Interviewer: The target is a bacterial NUDIX hydrolase: MNDYPNRPLIGVGVIVFKGERVLLIRRGKPPREGQWSLPGGRQRLGERIEEAAAREVREETGLEIAVGPLVDVVDSITRDAGDAVQYHYTLIDLLAEWRAGEARAGHDASEVVWADPSDLAGYGLWAETERIIALALQKRNSS

The starting design is a 94-residue minibinder: SKDDEIVDKIIKKYKKELDKIFKDFLKNKLFGKVSKKIFELLKKELEKREDITEKTALKFFKKVLKEKAPKEYIDFIYSDLHKRLRLYKKEKKK

Predicted complex (target, then binder):
């Protein structure tokens, strides 16, 4: 369990594009079961962050990706009712492009979709997820 | 307190909207929809009033969630509401 850690944990979030569509997954397990998010997860000891990005996307969706530049670093902190830090991740959010495969839910994901980034309201995304997708689009289009 | 009076007034003003938000949540279970809609109601008051401080806003979020949200989801929704407030304040400084 990663709750109540002694230190921040390092995670990766991956904004994967295939053409004009962005990859979203739906969580299949607690915490936050049923919520839509970007693919991602915890960086492993000895793993480079781009390796973590490719691994998480492969595990959750079966896809192969070309990992691109950094989009942003995000603090993901959740406090309990007693104001103790319950979850703390430093998320390294990376841009990526689809290379191969058909998206299929795997591992801890229950659903996987290629979503239209101009029509995300139905997914009920977290504020940071909305922000980071918009920022990724901006950076992708200006390269 | 004065903060409590402001919070209670806002909750009363938007009671029907708040009830609908959580009624819809029971169907869709999407935390981000709940937090976004709650924030949009507070935003209407923030744009009209100067007496809503960050302390007042956070108190409003906590009270709404304590009264209406299932206990296991409060912390996740609150964290997102706090982030939305922080982003709003950052945007206003520009």
């Amino acid at each position: 369990m990663n709750d109540y850690p002694n230190r921040p944990l390092i995670g990766v979030g991956v904004i994967v594009f295939k053409g004009e569509r962005v990859l979203l997954i739906r969580r299949g397990k607690p915490p936050r079961e049923g919520q839509w998010s970007l693919p991602g997860g915890r960086q492993r000891l000895g793993e480079r962050i781009e390796e973590a990005a490719a691994r998480e996307v492969r595990e959750e969706t079966g896809l192969e990706i070309a990992v691109g530049p950094l989009v942003d670093v995000v603090d993901s902190i959740t406090r309990d009712a007693g104001d103790a830090v319950q979850y703390h991740y430093t998320l390294i959010d990376l841009l990526a492009e689809w290379r191969a495969g058909e998206a299929r839910a795997g591992h801890d994901a229950s659903e996987v979709v290629w979503a239209d980034p101009s029509d995300l309201a139905g997914y009920g995304l977290w504020a940071e997820t909305e922000r980071i997708i918009a920022l990724a689009l901006q950076k992708r289009n200006s390269s | 307190s004065k903060d409590d009076e402001i919070v209670d007034k806002i909750i009363k003003k938007y009671k029907k909207e708040l009830d609908k938000i959580f009624k819809d949540f029971l169907k869709n279970k999407l935390f981000g929809k709940v937090s976004k809609k709650i924030f949009e109601l507070l935003k209407k008051e923030l744009e009209k009033r100067e007496d809503i401080t960050e302390k007042t806003a956070l108190k409003f979020f906590k009270k709404v969630l304590k009264e209406k949200a299932p206990k296991e989801y409060i912390d996740f929704i609150y964290s997102d509401l706090h982030k939305r407030l922080r982003l709003y304040k950052k945007e206003k400084k520009k």

How does it sit on the target?

Designer: Every structure and outcome here is a computed prediction, not a measurement. The binder's fourth helix supplies much of the interface. Its Phe76 nestles among target Pro31, Arg32, Thr78, Tyr87 and Trp126, while its Asp80 and Arg84 hydrogen-bond to the backbones of target Ala127 and Leu125, respectively. Nearby, binder Lys29 and Phe31 hold target Gln35 through backbone hydrogen bonds. This design is our reference until a mutant improves on it.

Interviewer: True or false: the L30F, F76I, S79M mutant would outperform the reference.

Designer: False, it is predicted to underperform badly. Binder Leu30 originally grazes the region around target Trp36, binder Phe76 fills its niche, and binder Ser79 bonds to the backbone of target Ile77. The mutant has no reliable placement. Losing the ring at 76 or the hydroxyl at 79 could matter, but their effects can't be separated.

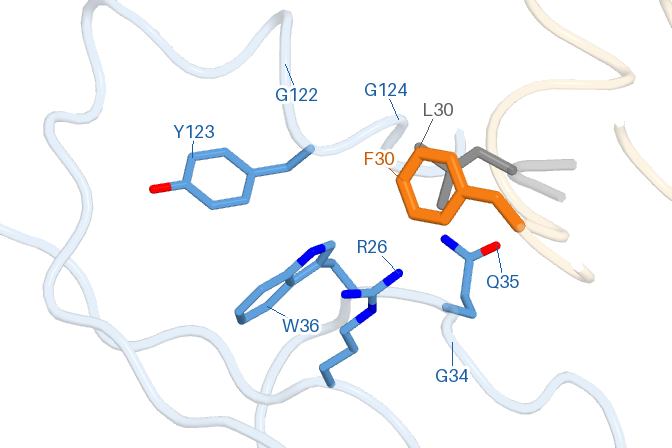
L30F near target Gln35, Trp36 and Tyr123, with the old side chain gray, the new one orange and target residues blue. The close-ups each come from a single predicted structure, whose polar contacts are dashed; the text counts only contacts that most of the models share.

Interviewer: Assume F76V, D80S and R84Q are introduced. Is binding predicted to drop?

Designer: Yes, sharply, and no convincing complex forms. Valine offers less surface than phenylalanine, serine may not reach target Ala127, and glutamine cannot keep arginine's salt bridge to target Glu130. Any of these could contribute.

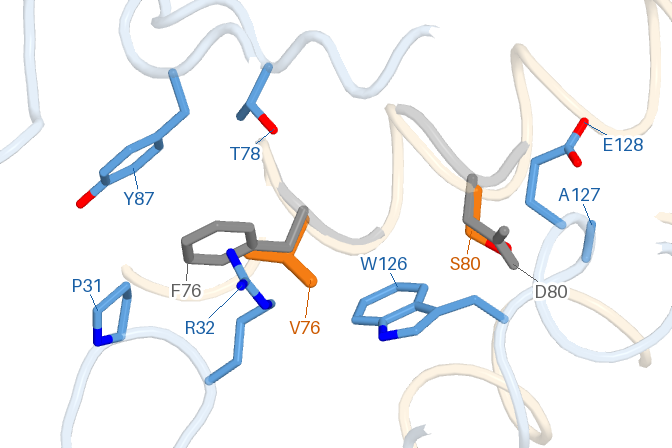
F76V and D80S overlaid on the reference pose, near target Tyr87, Trp126 and Ala127.

Interviewer: Is binding lost with K29T, D75Q and F76V?

Designer: Yes, predicted binding declines steeply. The original residues touch target Gln35, target Asp80 and the niche around target Tyr87, respectively, but the mutant's position is uncertain. Removing binder Phe76 is a recurring suspect, though it isn't isolated here.

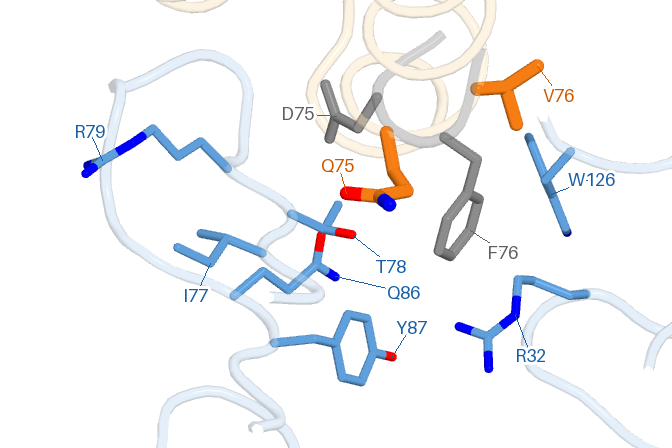
F76V and D75Q overlaid on the reference pose, near target Arg32, Arg79 and Tyr87.

Interviewer: Following K29N, R84F and L87W, how does the binder compare with the reference?

Designer: It is predicted to bind far worse, with no dependable pose. Binder Arg84 normally bonds to target Leu125 and Glu130, which a phenyl ring cannot do. Tryptophan may also be too bulky where binder Leu87 meets target Arg131.

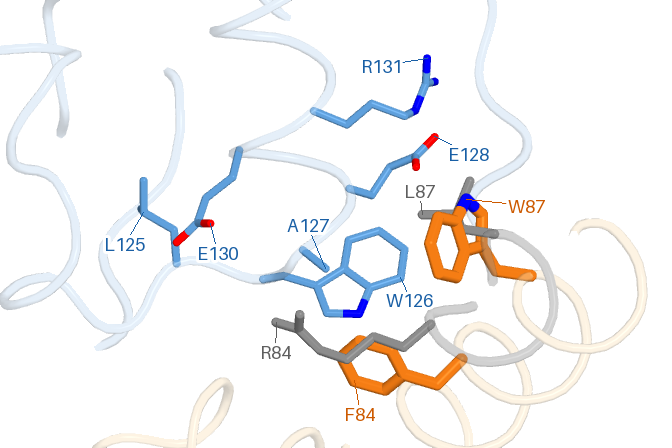
R84F and L87W near target Leu125, Glu130 and Arg131.

Interviewer: In the model, does I74L tighten or loosen the complex?

Designer: It tightens it. Neither side chain at this fourth-helix position touches the target steadily, so contacts don't explain the gain. Leucine generally suits helices better than isoleucine, which may help. I74L joins the reference.

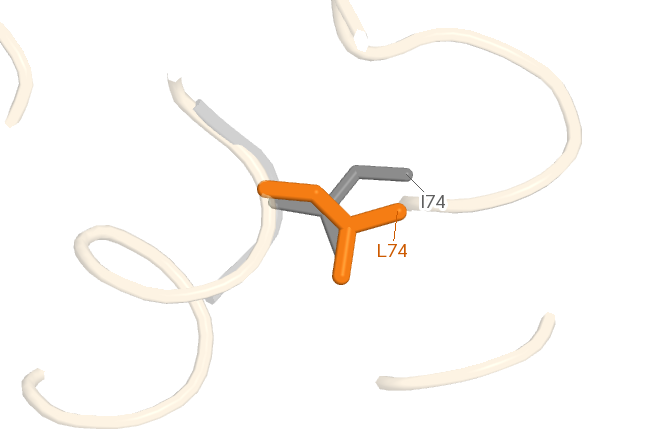
I74L, with no target residue close enough to draw.

Interviewer: Statement: D75N would impair recognition of the target. True?

Designer: True, and severely, according to the prediction. Binder Asp75 lies against target Arg79 and Asp80, and with the neutral amide the binder cannot be placed reliably. The charge may matter in this setting.

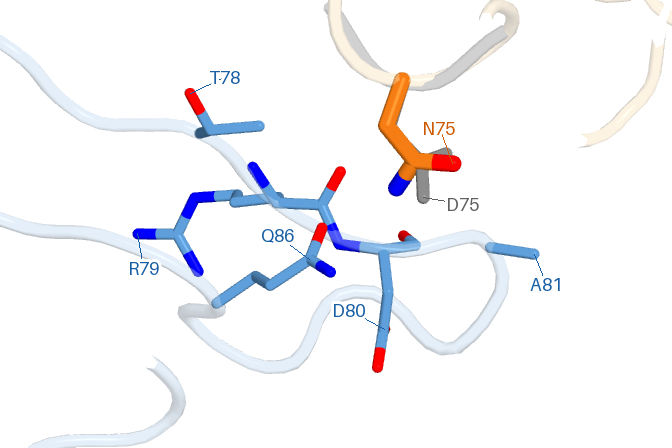
D75N overlaid on the reference pose, near target Arg79, Asp80 and Gln86.

Interviewer: True or false: V7A would outperform the reference.

Designer: False, it is expected to underperform. Neither residue at this first-helix position makes steady target contact. Alanine might weaken the binder's own packing, but the interface offers no explanation.

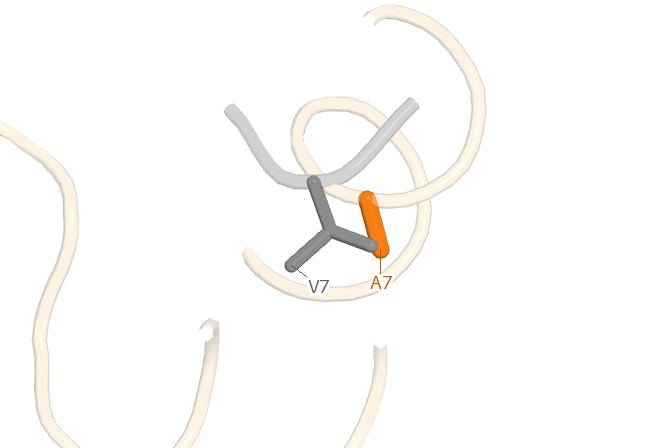
V7A, with no target residue within drawing range.

Interviewer: Assume L30M, K36F and R84E are introduced. Is binding predicted to drop?

Designer: Yes, greatly, leaving no trustworthy pose. Binder Lys36 and Arg84 both pair with target Glu130. This mutant removes both positive charges and adds a negative one, so repulsion is plausible, although L30M's share is unknown.

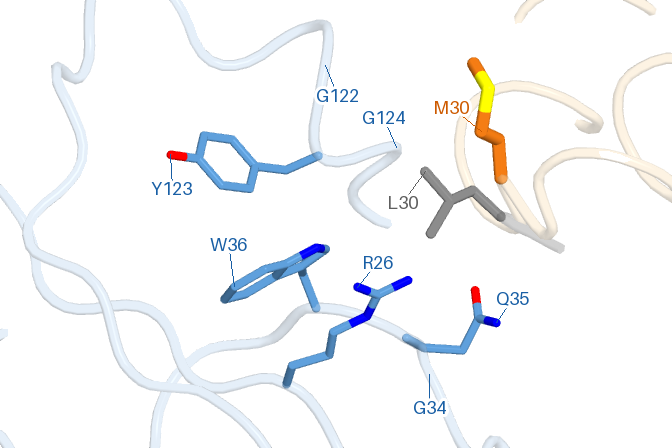
L30M overlaid on the reference pose, near target Gln35, Trp36 and Tyr123.

Interviewer: Is binding lost with L30Y, F31L and K83R?

Designer: Yes, computed binding falls a long way. In the reference, binder Phe31 rests against target Arg32, Gln35 and Trp126, and binder Lys83 pairs with target Glu128. Reshaping positions 30 and 31 may spoil the fit, but the mutant has no clear pose to confirm that.

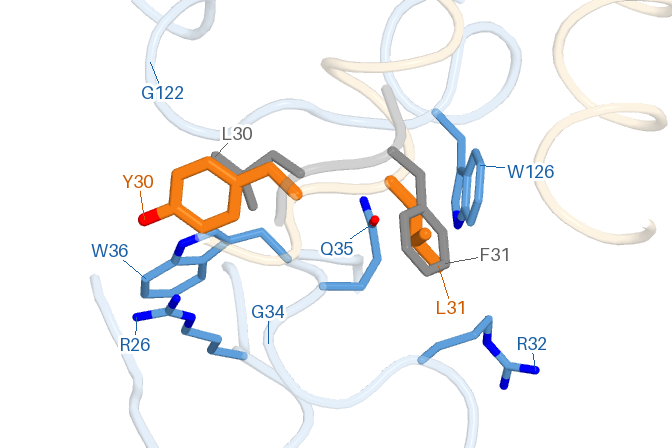
L30Y and F31L near target Arg32, Gln35, Trp36 and Trp126.

Interviewer: Following K33L, D75N and K83D, how does the binder compare?

Designer: It is predicted to bind better, and all three edits carry forward. Binder Leu33 keeps lysine's contact with target Gly124 but not Gly122. Binder Asn75 stays against target Arg79 and Asp80 and adds a hydrogen bond to target Gln86. Binder Asp83 trades lysine's salt bridge with target Glu128 for packing and a hydrogen bond with target Trp126.

Elsewhere, binder Leu30 settles against target Trp36 and binder Lys62 pairs with target Asp83, while binder Phe31 leaves target Trp126 and binder Gly32 loses its backbone bond to target Gly124. Since D75N alone fares badly, its effect apparently depends on the accompanying edits.

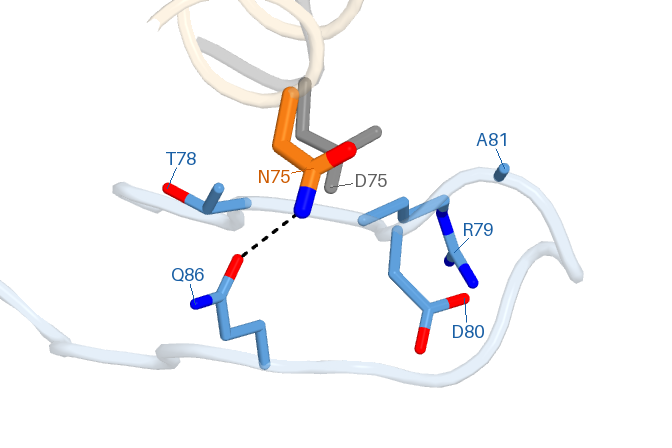
D75N near target Arg79, Asp80 and Gln86.

Interviewer: Do F76T, D80F and L87R tighten or loosen the modelled complex?

Designer: They loosen it greatly, and no credible placement remains. The edits remove the ring beside target Tyr87, the carboxylate bonded to target Ala127, and the leucine now against target Ala127 and Glu128. Each is a plausible cause.

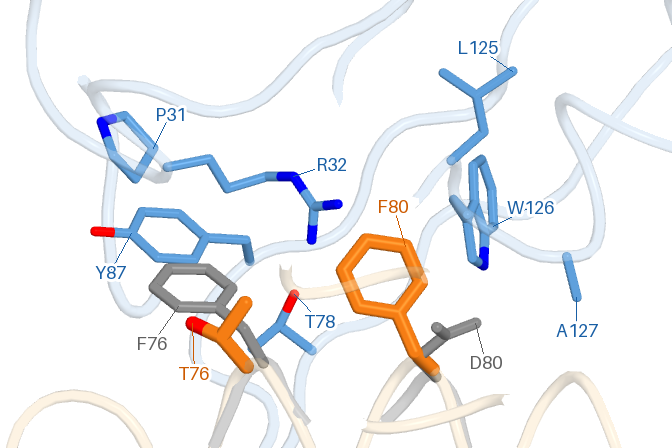
F76T and D80F overlaid on the reference pose, near target Tyr87, Trp126 and Ala127.

Interviewer: Statement: N28F would impair recognition. True?

Designer: Not true; predicted recognition stays about level. Either residue at the end of the first helix only brushes target Arg26. Binder Gly32 regains its bond to target Gly124, while binder Leu30 loses its packing against target Trp36. The edit isn't kept.

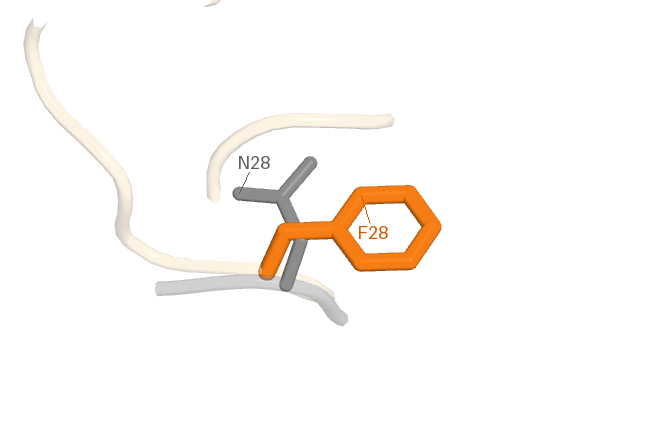
N28F, with no target residue near enough to show.

Interviewer: True or false: the T53S, D80E, R84Y mutant would outperform the reference.

Designer: False, it is predicted to fall far short. Binder position 53, in a loop, has no steady target contact either way. Binder Glu80 and Tyr84 still touch target Trp126 and Ala127, but the bonds to target Ala127, Leu125 and Glu130 disappear, as do backbone bonds to target Gln35. Packing alone seems a poor substitute.

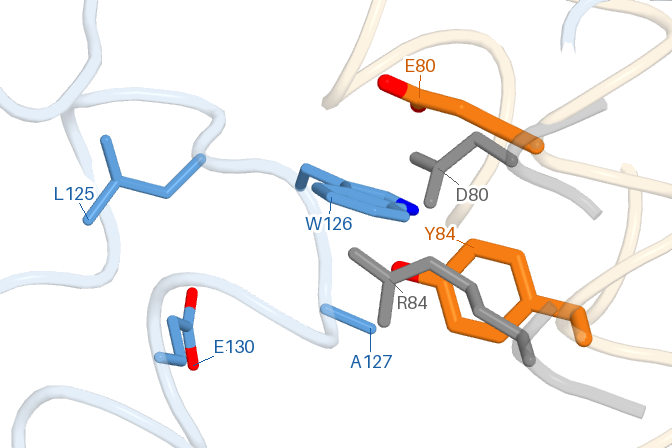
R84Y and D80E near target Leu125, Trp126, Ala127 and Glu130.

Interviewer: Assume L87A is introduced. Is binding predicted to drop?

Designer: Yes, sharply. Binder Leu87 leans on target Ala127 and Glu128, whereas alanine makes no lasting contact. Farther away, binder residues 29 to 31 lose bonds to target Gln35 and packing against target Trp36, suggesting that leucine's bulk helps seat the whole binder.

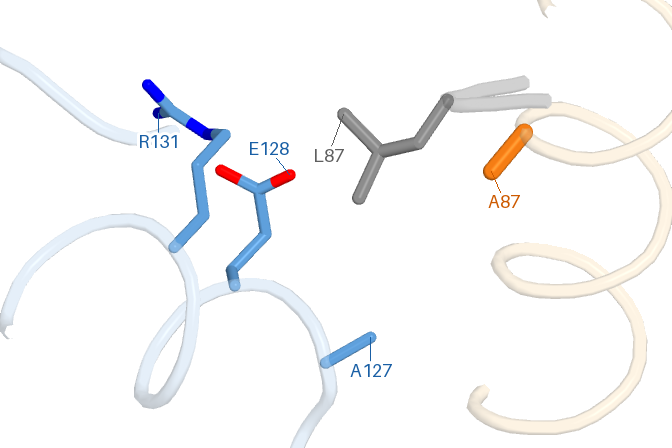
L87A near target Ala127, Glu128 and Arg131.

Interviewer: Is binding lost with L30Q, F31D and F76V?

Designer: Yes, predicted binding declines. Binder Gln30 only skims target Gln35, Trp36 and Tyr123, where leucine packs. Binder Val76 touches target Arg32 and Trp126 but misses target Pro31, Thr78 and Tyr87. Binder Asp31 gains a hydrogen bond to target Trp126, while binder Asp83 loses its own and sits near the like-charged target Glu128. Lost hydrophobic packing probably contributes.

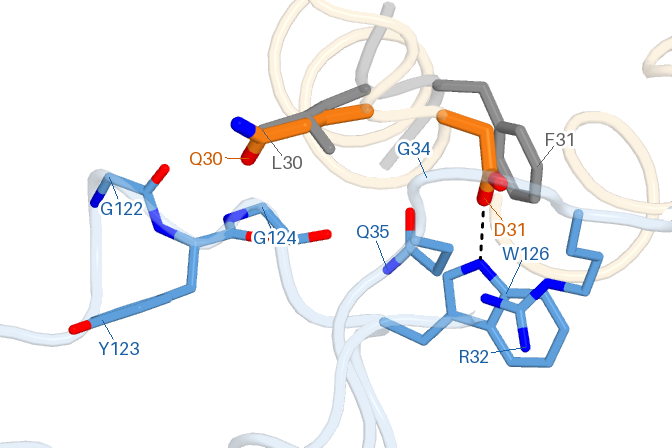
L30Q and F31D near target Gln35, Tyr123 and Trp126.

Interviewer: Following L26E, N28T and K90E, how does the binder compare?

Designer: It is predicted to bind better and becomes the reference. Binder positions 26 and 90, in the first and fourth helices, have no steady target contact before or after, and binder Thr28 grazes target Arg26 as asparagine does. The contacts leave this gain unexplained.

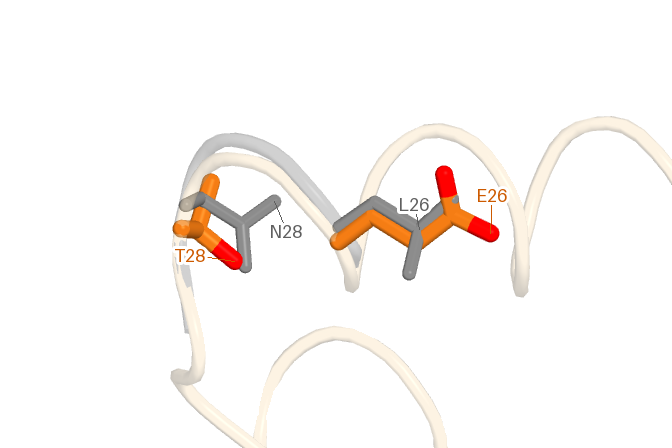
N28T and L26E, with no target residue close enough to draw.

Interviewer: Does D80E alone tighten or loosen the modelled complex?

Designer: It loosens it. Glutamate still touches target Trp126 but loses the bond to target Ala127's backbone. Binder Lys36 and Arg84 also release target Glu130, and binder Arg84 loses its bond to target Leu125. With charge unchanged, the extra length probably upsets this network.

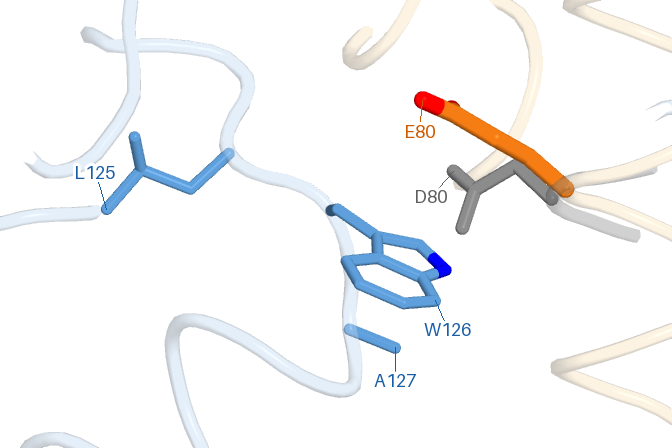
D80E near target Leu125, Trp126 and Ala127.

Interviewer: Statement: F76R would impair recognition. True?

Designer: True, predicted recognition suffers greatly. Binder Phe76 fits against target Arg32, Thr78 and Tyr87, whereas arginine touches only target Pro31. A flexible, positive chain seems ill suited to a niche lined by an aromatic ring and another arginine.

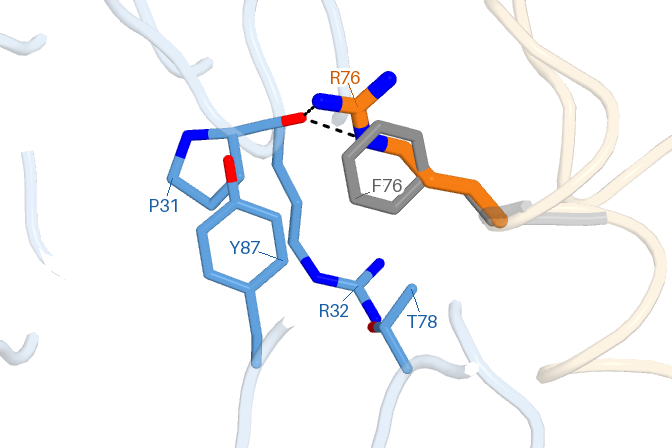
F76R near target Pro31, Arg32, Thr78 and Tyr87.

Interviewer: True or false: K29P would outperform the reference.

Designer: False, the two are predicted to roughly tie. This loop residue bonds to target Gln35 through its backbone, and proline preserves that bond, so lysine's side chain appears dispensable. Binder Gly32 regains its bond to target Gly124, but the edit isn't kept.

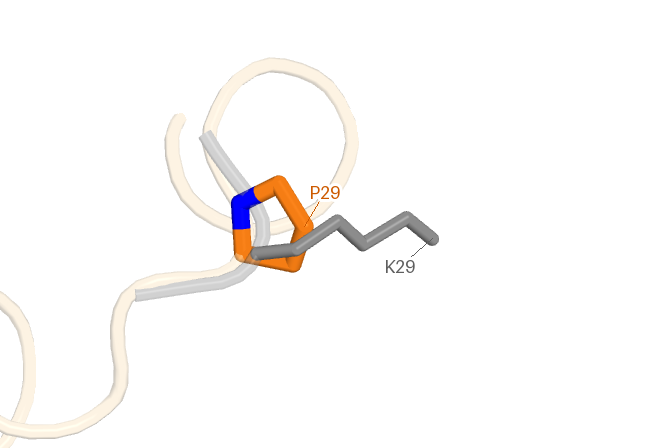
K29P, with no target residue within drawing range.

Interviewer: Which design is best overall?

Designer: The one carrying L26E, N28T, K33L, I74L, D75N, K83D and K90E. Its interface is confidently modelled, and it is predicted to bind far better than the start: SKDDEIVDKIIKKYKKELDKIFKDFEKTKLFGLVSKKIFELLKKELEKREDITEKTALKFFKKVLKEKAPKEYLNFIYSDLHDRLRLYKEEKKK

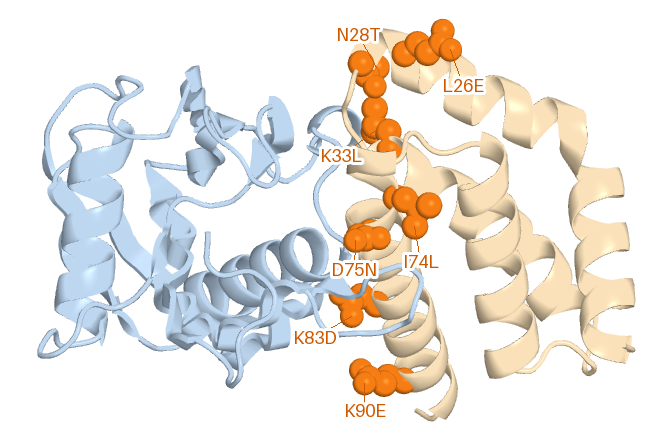
The final complex, with the target pale blue, the binder pale orange and side chains that differ from the start as orange spheres.

Interviewer: What does this target want from a binder?

Designer: The predictions favor a helix with an aromatic ring at 76 against target Arg32, Thr78 and Tyr87, a short carboxylate at 80 for target Ala127's backbone, and leucine's bulk at 87. Single edits support all three.

With less direct evidence, they favor binder Lys36 and Arg84 facing target Glu130, and hydrophobic binder residues at 30 and 31 beside target Gln35. Binder Asn75 and Asp83 add hydrogen bonds, but are favored only as a set with binder Leu33. Edits away from the interface can help or hurt too.

The changes to avoid in the binder are replacing the ring at 76, lengthening 80, trimming 87, introducing D75N alone, and probably removing the positive charges beside target Glu130.